Scientist: The target is the Vibrio type II secretion system pilot lipoprotein GspS-beta: MTSLTRYTLLSLIAVFLFGCSGNTDKQRQIEAIAQHRATTLSNSLPIEHGPLTIMQAKAVGNSVQLMMIYNGEAASSAQQLLEGSIRYYCNNSEVKANLVHGVIYNIKLRSPRGKLLAERVITENSCAKKAE

The starting antibody Fv is: VH: QVQLVQSGAEVKKPGASVKVSCKGSGYTFTEYNIHWVRQAPGQRLEWIGEIDTFQREAKYNQKFKGRVTLTVDISASTAYMELSSLRSEDTAVYYCARRPRMVPFMDLDIWGQGTLVTVSS VL: DVVMTQSPLSLPVTPGEPASISCRSSQSLFNDWDYNALNWYLQKPGQSPQLLIYGASYRASGVPDRFSGSGSGTDFTLKISRVEAEDVGVYYCMQSVQTPYTFGQGTKVEIK

Backbone model:
């Protein structure tokens, strides 16, 4: 075997090791971004605005989970409000930047007693479908 | 206590520039965007623009095209508005106000005290 | 730009009596995430504006319950159930459905 074959084997090993390390490092970076965003936002919570109160922000893997309380009269209004809010979040500079980095958002709307009324996961792909 | 504190009054000649500062305290500065609004004597409030404290990107009222620059220094918790090529009609009180970024409602809940900019020969 | 029109522009009031201020927009203020992108501000003499009502009908923190907002689409109302002397100043509505965000002309409320 010539020196070219040795370079090819070293190159393949390096790409494999770097690829595995790169994937693990990338996932850890995404999770760190999610954790940082959840922690920073949590320092400002609760935030009450109209029928919505943001009560909790936490990271689960690559996801930032936002738990909101809906104080409106009808449960169907919670789903409509959440769906209408998706365009706002997709155009939100913070959310958009984090989606590009591989973070996702999970928005959960609950009644004051804790019943899940609506839930939506926001990804870079789902926001691309919402662009005009 | 949550507050926005602006720099002091300015007297400028036509053609000059002015830079107004707005320092936030008592809250997590990067969770709120900063808006700028002005009020000429006896006139209605007029929106100038918004600086996003996360991406440090600005949106402007087209009326001020090319004359206004909004910036932010995150480490100083301070937003800046620079208005160039000043004219006498730019004489106004300039306000900064904050808006929570993660909530879909627009609410400018805390305002600075205002900065009087006087443009005169 | 969305044009915001307030009525009346001047509102002399007697303390203890109700007051009502109208705001109309040149287009609907409904948006994808809020029923009504309409705020009310009070600017007391010599002070910065203060938020009273956002989303047409939600009172901001610390605002007395004598203030209420109503309306939808293009027609909105701010009501003060019993005017107090401290309520004097200029009231502004503001739309935030699209940029540039725009304010009404203001309604000057003063004691008779």

Colleague: Every structure and effect here comes from a model's assessment of the predicted interface, not from measurement.

Scientist: Numbering each chain sequentially, the first round changes heavy-chain Arg101 to Val, light-chain Trp33 to Leu and light-chain Tyr54 to Phe. What happens?

Colleague: It scores far above the start, and all three substitutions carry forward. In CDR-H3, Val101 keeps the backbone hydrogen bonds to target Tyr88 and Asn92. It gives up a salt bridge with target Glu94 but removes a positive charge near target Arg37, possibly relieving repulsion. Leu33 in CDR-L1 covers target Gly84, Ser85 and Tyr88, as Trp did. Framework Phe54, lacking a hydroxyl, loses the hydrogen bond to target Gly50 but adds contact with Pro51. No single substitution can take the credit.

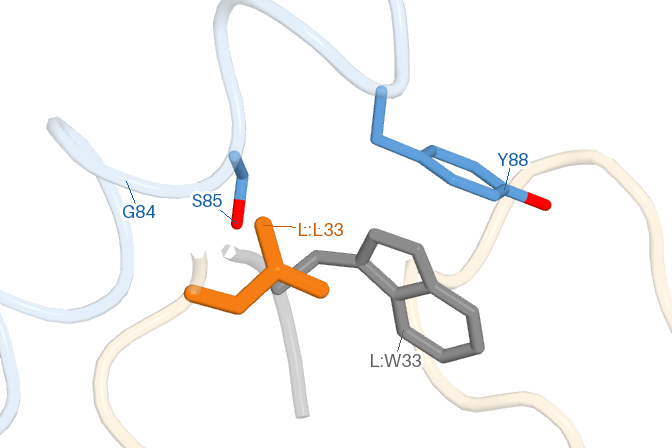
Light-chain Trp33 to Leu, with the old side chain gray, the new one orange, and target Gly84, Ser85 and Tyr88 blue. In every panel, a dashed line is a polar contact in that particular model; the text follows the consensus of the predictions, so the two can differ.

Scientist: What about heavy-chain Pro100 to Leu and Val101 to Tyr, with light-chain Leu33 to Val?

Colleague: That ranks far worse than the best design so far. Pro100 rests against target His49, and replacing it while enlarging its neighbor may distort CDR-H3. The variant cannot be placed reliably, so its contacts are unknown.

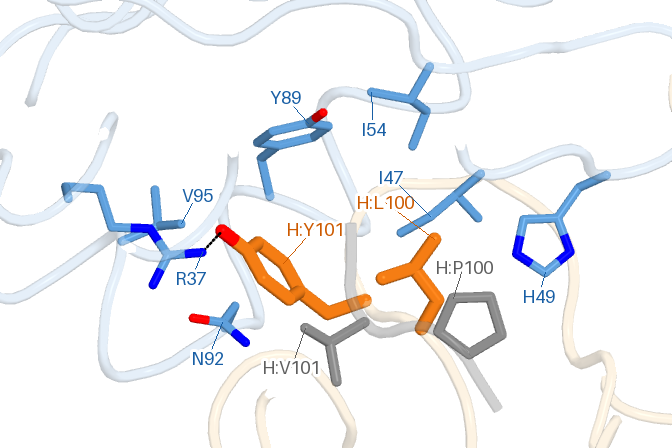
Heavy-chain Val101 to Tyr and Pro100 to Leu, with target Arg37, His49 and Asn92.

Scientist: And heavy-chain Tyr32 to Glu with light-chain Asp32 to Leu?

Colleague: It is a far poorer predicted binder, with no dependable pose. Tyr32 only grazes target Ile47, whereas Asp32 forms a salt bridge with target Arg87. Leu cannot supply that charge, which is one plausible cost.

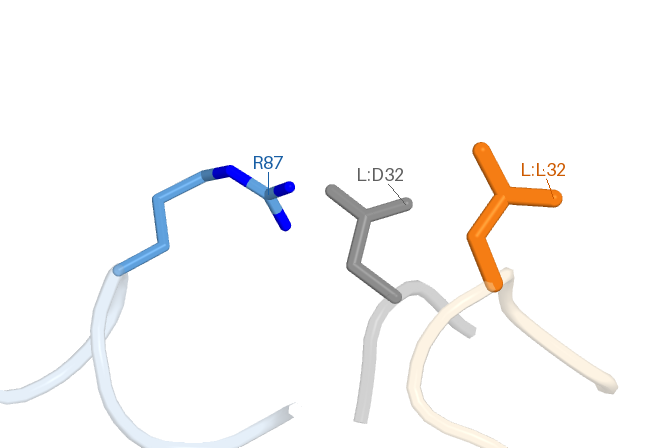
Light-chain Asp32 to Leu, overlaid on the earlier pose beside target Arg87.

Scientist: How do heavy-chain Phe54 to Arg and Pro104 to Val fare?

Colleague: They underperform badly in silico, leaving the binding mode uncertain. Phe54 in CDR-H2 lies against target Ser93 and Glu94, and Pro104 against target Leu52, Ser85 and Tyr88. Losing an aromatic face and proline's rigidity could disturb both patches.

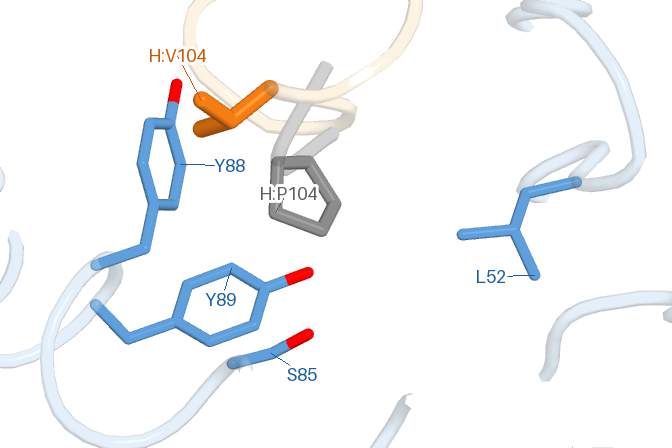
Heavy-chain Pro104 to Val, overlaid on the earlier pose with target Leu52, Ser85 and Tyr88.

Scientist: Suppose we change heavy-chain Glu31 to Gln and light-chain Leu33 to Gln.

Colleague: The pair scores far below the best design so far. Glu31 in CDR-H1 forms a salt bridge with target Arg37 and touches Leu41. Neutralizing it while making Leu33 polar may weaken both charge pairing and packing, though no trustworthy complex emerges to show it.

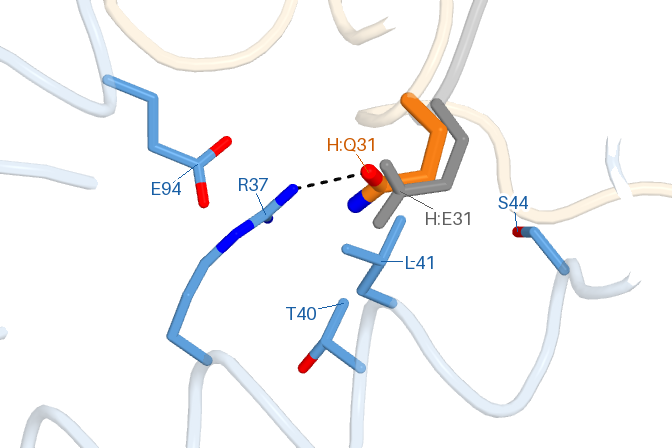
Heavy-chain Glu31 to Gln, with target Arg37, Leu41 and Glu94.

Scientist: What comes of heavy-chain Phe54 to Tyr, Pro100 to Asn and Val103 to Lys?

Colleague: This round ranks far worse, and its geometry is unresolved. Val103 nestles among target His49, Leu52 and Ile54. Burying a lysine charge in that largely hydrophobic patch is probably costly, although the other substitutions may contribute.

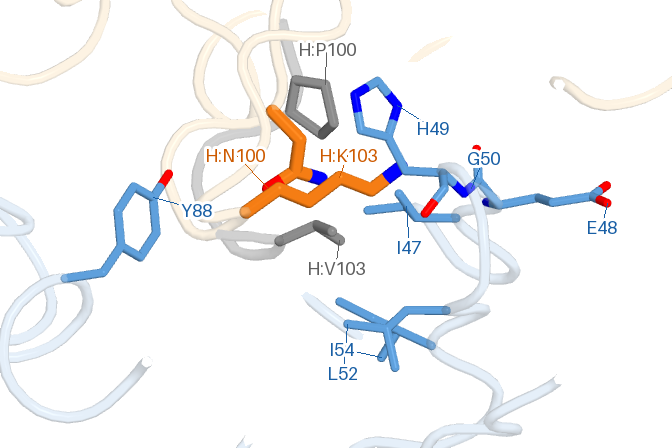
Heavy-chain Val103 to Lys and Pro100 to Asn, overlaid on the earlier pose with target His49, Leu52 and Ile54.

Scientist: And heavy-chain Val103 to Ile with light-chain Asp34 to Gly?

Colleague: That is a better predicted binder and becomes the best design so far. Ile103 keeps valine's contacts, including the backbone hydrogen bond to target Tyr88, and also reaches target Ile47. Its extra carbon may fill the patch more fully. Asp34 only skims target Gln80, and Gly34 likewise skims Ala75, Ser76 and Gln80, but it could still share the credit.

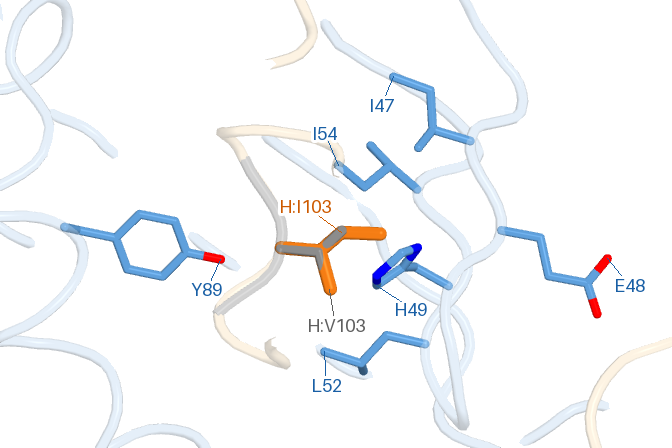
Heavy-chain Val103 to Ile, with target Ile47, His49, Leu52 and Ile54.

Scientist: From there, what do heavy-chain Val101 to Trp and light-chain Gly34 to His do?

Colleague: They score far below that design, with no reliable placement. Both add bulk, and Trp might displace the backbone that bonds to target Tyr88 and Asn92.

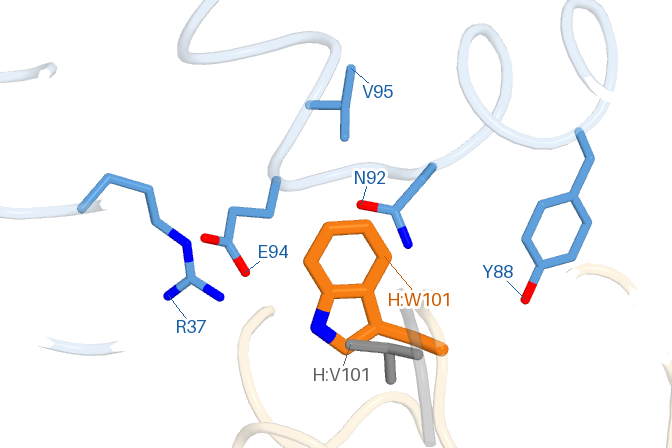
Heavy-chain Val101 to Trp, with target Arg37, Tyr88 and Asn92.

Scientist: How about heavy-chain Thr28 to Ile, Gln55 to Met and Ile103 to Tyr?

Colleague: The result is a far poorer predicted binder whose contacts cannot be assigned. Thr28 hydrogen-bonds to target Ser44, and Gln55 touches target Ser93. Both become nonpolar, while tyrosine may be too large for the patch around target Leu52 and Ile54.

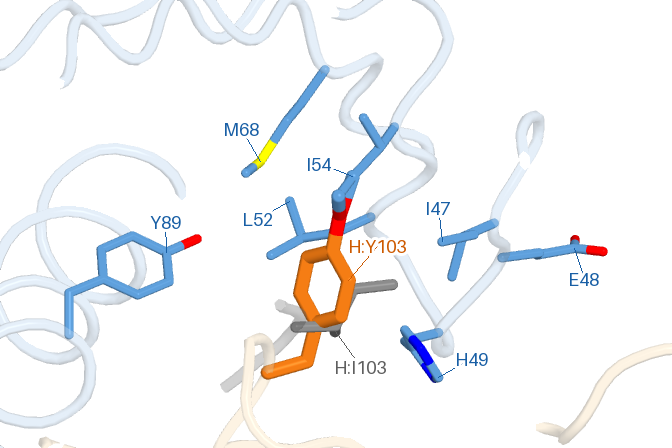
Heavy-chain Ile103 to Tyr, with target Ile47, His49, Leu52 and Ile54.

Scientist: What happens with heavy-chain Phe105 to Arg and light-chain Asp32 to Glu?

Colleague: In silico they underperform heavily, without a settled pose. Phe105 contacts target Pro51, Leu52 and Leu81, a nonpolar surface unlikely to suit arginine. Glu retains the charge that pairs Asp32 with target Arg87, but its extra length cannot be judged separately.

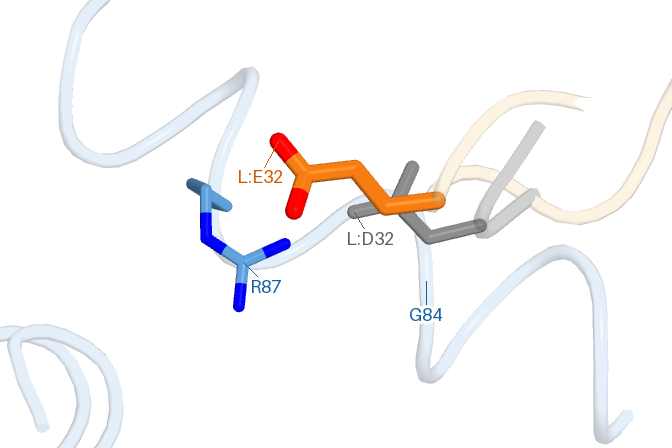
Light-chain Asp32 to Glu, overlaid on the earlier pose with target Gly84 and Arg87.

Scientist: And heavy-chain Val101 to Lys with Pro104 to Asn?

Colleague: These rank far worse, and the complex is too uncertain to read. Lys may return positive charge to the neighborhood of target Arg37, while Asn removes the ring that fits against target Leu52 and Tyr88.

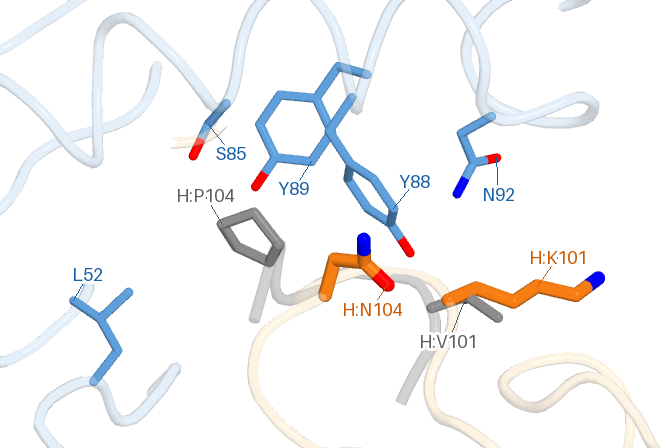
Heavy-chain Pro104 to Asn and Val101 to Lys, with target Leu52, Tyr88 and Asn92.

Scientist: Take heavy-chain Phe54 to Asn and Asp109 to Lys, plus light-chain Leu33 to Val.

Colleague: That scores far below the best design so far. Asn54 loses contact with target Ser93 and only brushes Glu94. Asp109 touches target His49, but Lys finds no steady partner. Where Leu33 spans target Leu81, Gly84 and Ser85, the shorter Val reaches only Ser85. Hydrogen bonds from heavy-chain Asp52 to target Ser93 and from heavy-chain Val101 to target Asn92 also disappear, suggesting a broadly loosened interface.

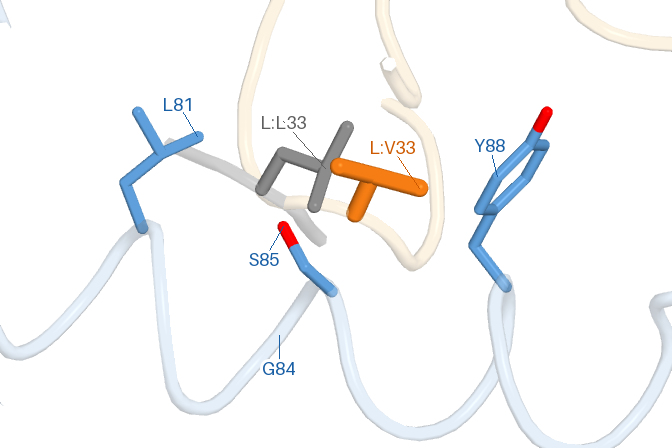
Light-chain Leu33 to Val, with target Leu81, Gly84 and Ser85.

Scientist: What of heavy-chain Met102 to Leu and light-chain Leu33 to Tyr?

Colleague: The combination ranks worse. Leu102 keeps contact with target Leu41 and the backbone hydrogen bond to Tyr89, but trades packing against Tyr89 and Val95 for Ile54. Flexible, unbranched methionine may fit better. Tyr33 shifts to target Arg87 and Tyr88, and among other rearrangements, heavy-chain Ile103 loses target Ile47.

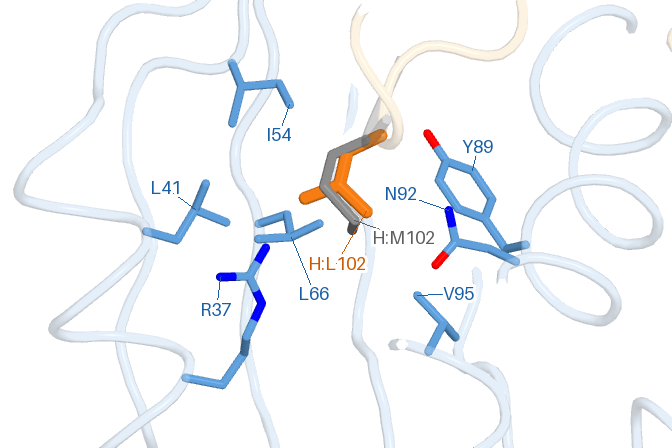
Heavy-chain Met102 to Leu, with target Leu41, Ile54, Tyr89 and Val95.

Scientist: How do heavy-chain Glu31 to Lys and Asp109 to Leu compare?

Colleague: They make a far poorer predicted binder, with no credible arrangement on the target. Lys would face target Arg37 with a like charge in place of a salt bridge, and Leu removes an acidic neighbor of target His49. Either could matter.

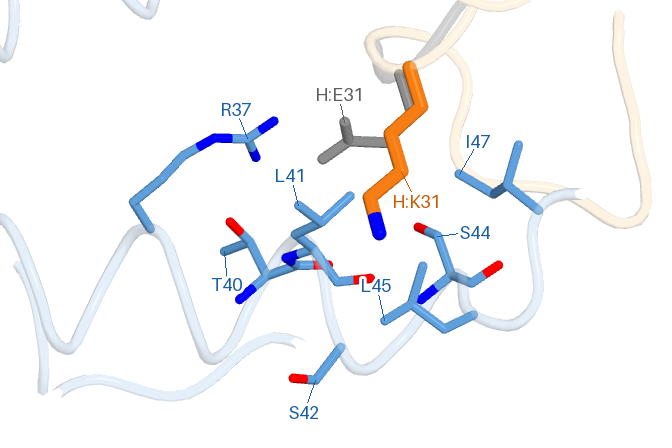
Heavy-chain Glu31 to Lys, overlaid on the earlier pose with target Arg37 and Leu41.

Scientist: And heavy-chain Pro100 to Asp with Val101 to Gly?

Colleague: This variant underperforms by a wide margin in silico, and its position is unclear. Pro100 leans on target Ile47 and His49. Exchanging it for a charged residue next to flexible glycine may leave CDR-H3 too mobile to hold its backbone hydrogen bonds.

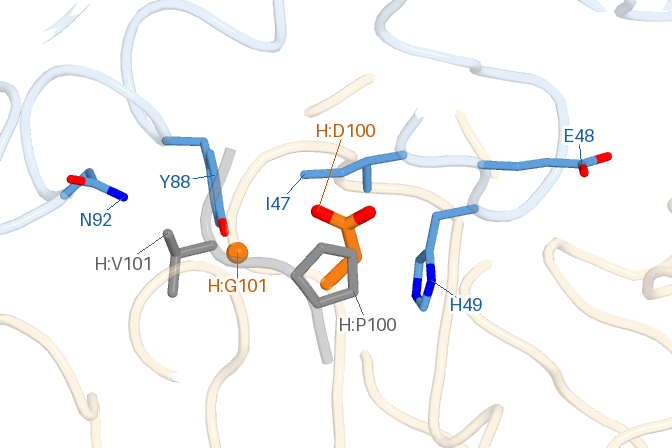
Heavy-chain Val101 to Gly and Pro100 to Asp, overlaid on the earlier pose with target Ile47, His49, Tyr88 and Asn92.

Scientist: What follows from heavy-chain Tyr32 to Arg and light-chain Phe54 to Pro?

Colleague: It scores below the best design so far. Arg32 makes fuller contact with target Ile47 than Tyr does, but heavy-chain Glu31 loses target Leu41. Phe54 covers target Gly50 and Pro51, whereas Pro reaches only Gly50, so an aromatic ring may suit that loop better.

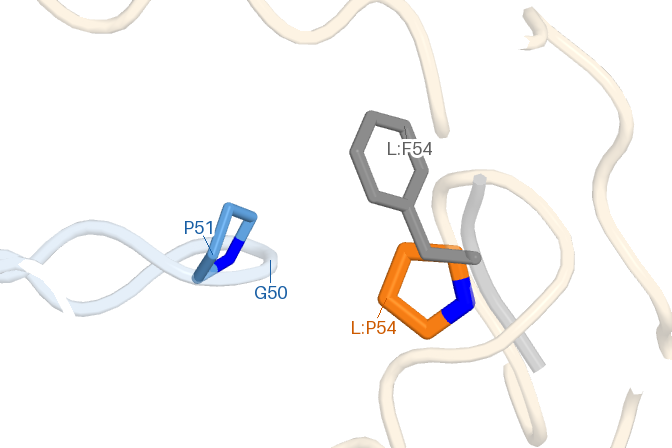
Light-chain Phe54 to Pro, with target Gly50 and Pro51.

Scientist: And heavy-chain Gln55 to Ser with light-chain Phe54 to Tyr?

Colleague: It outperforms the best design so far in silico, and both substitutions stay. Tyr54, the starting residue, keeps the contacts with target Gly50 and Pro51 and restores the hydrogen bond to the Gly50 backbone. Heavy-chain Phe105 gains a backbone hydrogen bond to target His49, while the shorter Ser55 retains only faint contact with target Ser93. The added bonds plausibly help, but the two substitutions are not separated.

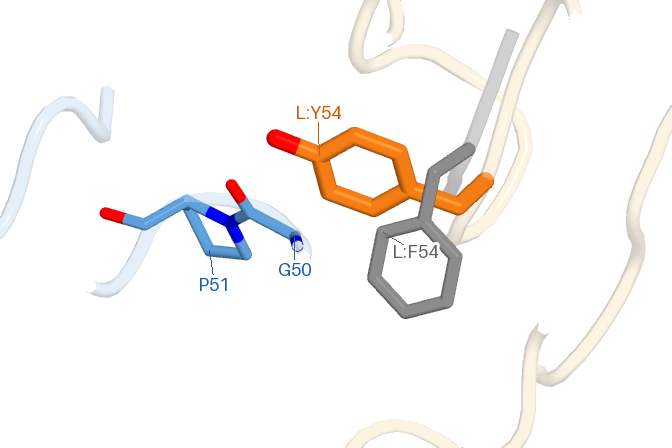
Light-chain Phe54 to Tyr, with target Gly50 and Pro51.

Scientist: Which design is best overall?

Colleague: That one, which ranks far better than the start and has a confidently predicted interface. It carries heavy-chain Gln55 to Ser, Arg101 to Val and Val103 to Ile, with light-chain Trp33 to Leu and Asp34 to Gly: VH: QVQLVQSGAEVKKPGASVKVSCKGSGYTFTEYNIHWVRQAPGQRLEWIGEIDTFSREAKYNQKFKGRVTLTVDISASTAYMELSSLRSEDTAVYYCARRPVMIPFMDLDIWGQGTLVTVSS VL: DVVMTQSPLSLPVTPGEPASISCRSSQSLFNDLGYNALNWYLQKPGQSPQLLIYGASYRASGVPDRFSGSGSGTDFTLKISRVEAEDVGVYYCMQSVQTPYTFGQGTKVEIK

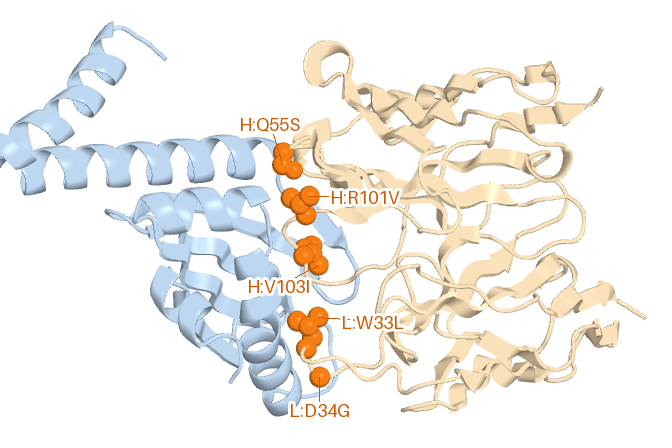
The final complex, with the target pale blue, the binder pale orange and side chains that differ from the start as orange spheres.

Scientist: So what does this target want from a binder?

Colleague: The predictions favor a hydrophobic heavy-chain CDR-H3: compact Val101, flexible Met102 against target Tyr89 and Val95, Ile103 among target Ile47, His49, Leu52 and Ile54, and Phe105 against target Pro51 and Leu81. Pro100 and Pro104 probably shape this loop for its backbone hydrogen bonds to target Tyr88, Tyr89 and Asn92.

Around that core, they favor acidic heavy-chain Glu31 and light-chain Asp32 opposite target Arg37 and Arg87, medium-sized light-chain Leu33 on the helix at target Gly84, and light-chain Tyr54 at target Gly50. Heavy-chain Thr28, Asp52, Arg99 and Asp107 add hydrogen bonds to target Ser44, Ser93, Tyr88 and His49, respectively.

The predictions disfavor charges or added aromatic bulk at heavy-chain positions 100 to 105, replacing either proline, and removing those acidic partners. Because every round combines substitutions, each single-position preference remains an inference.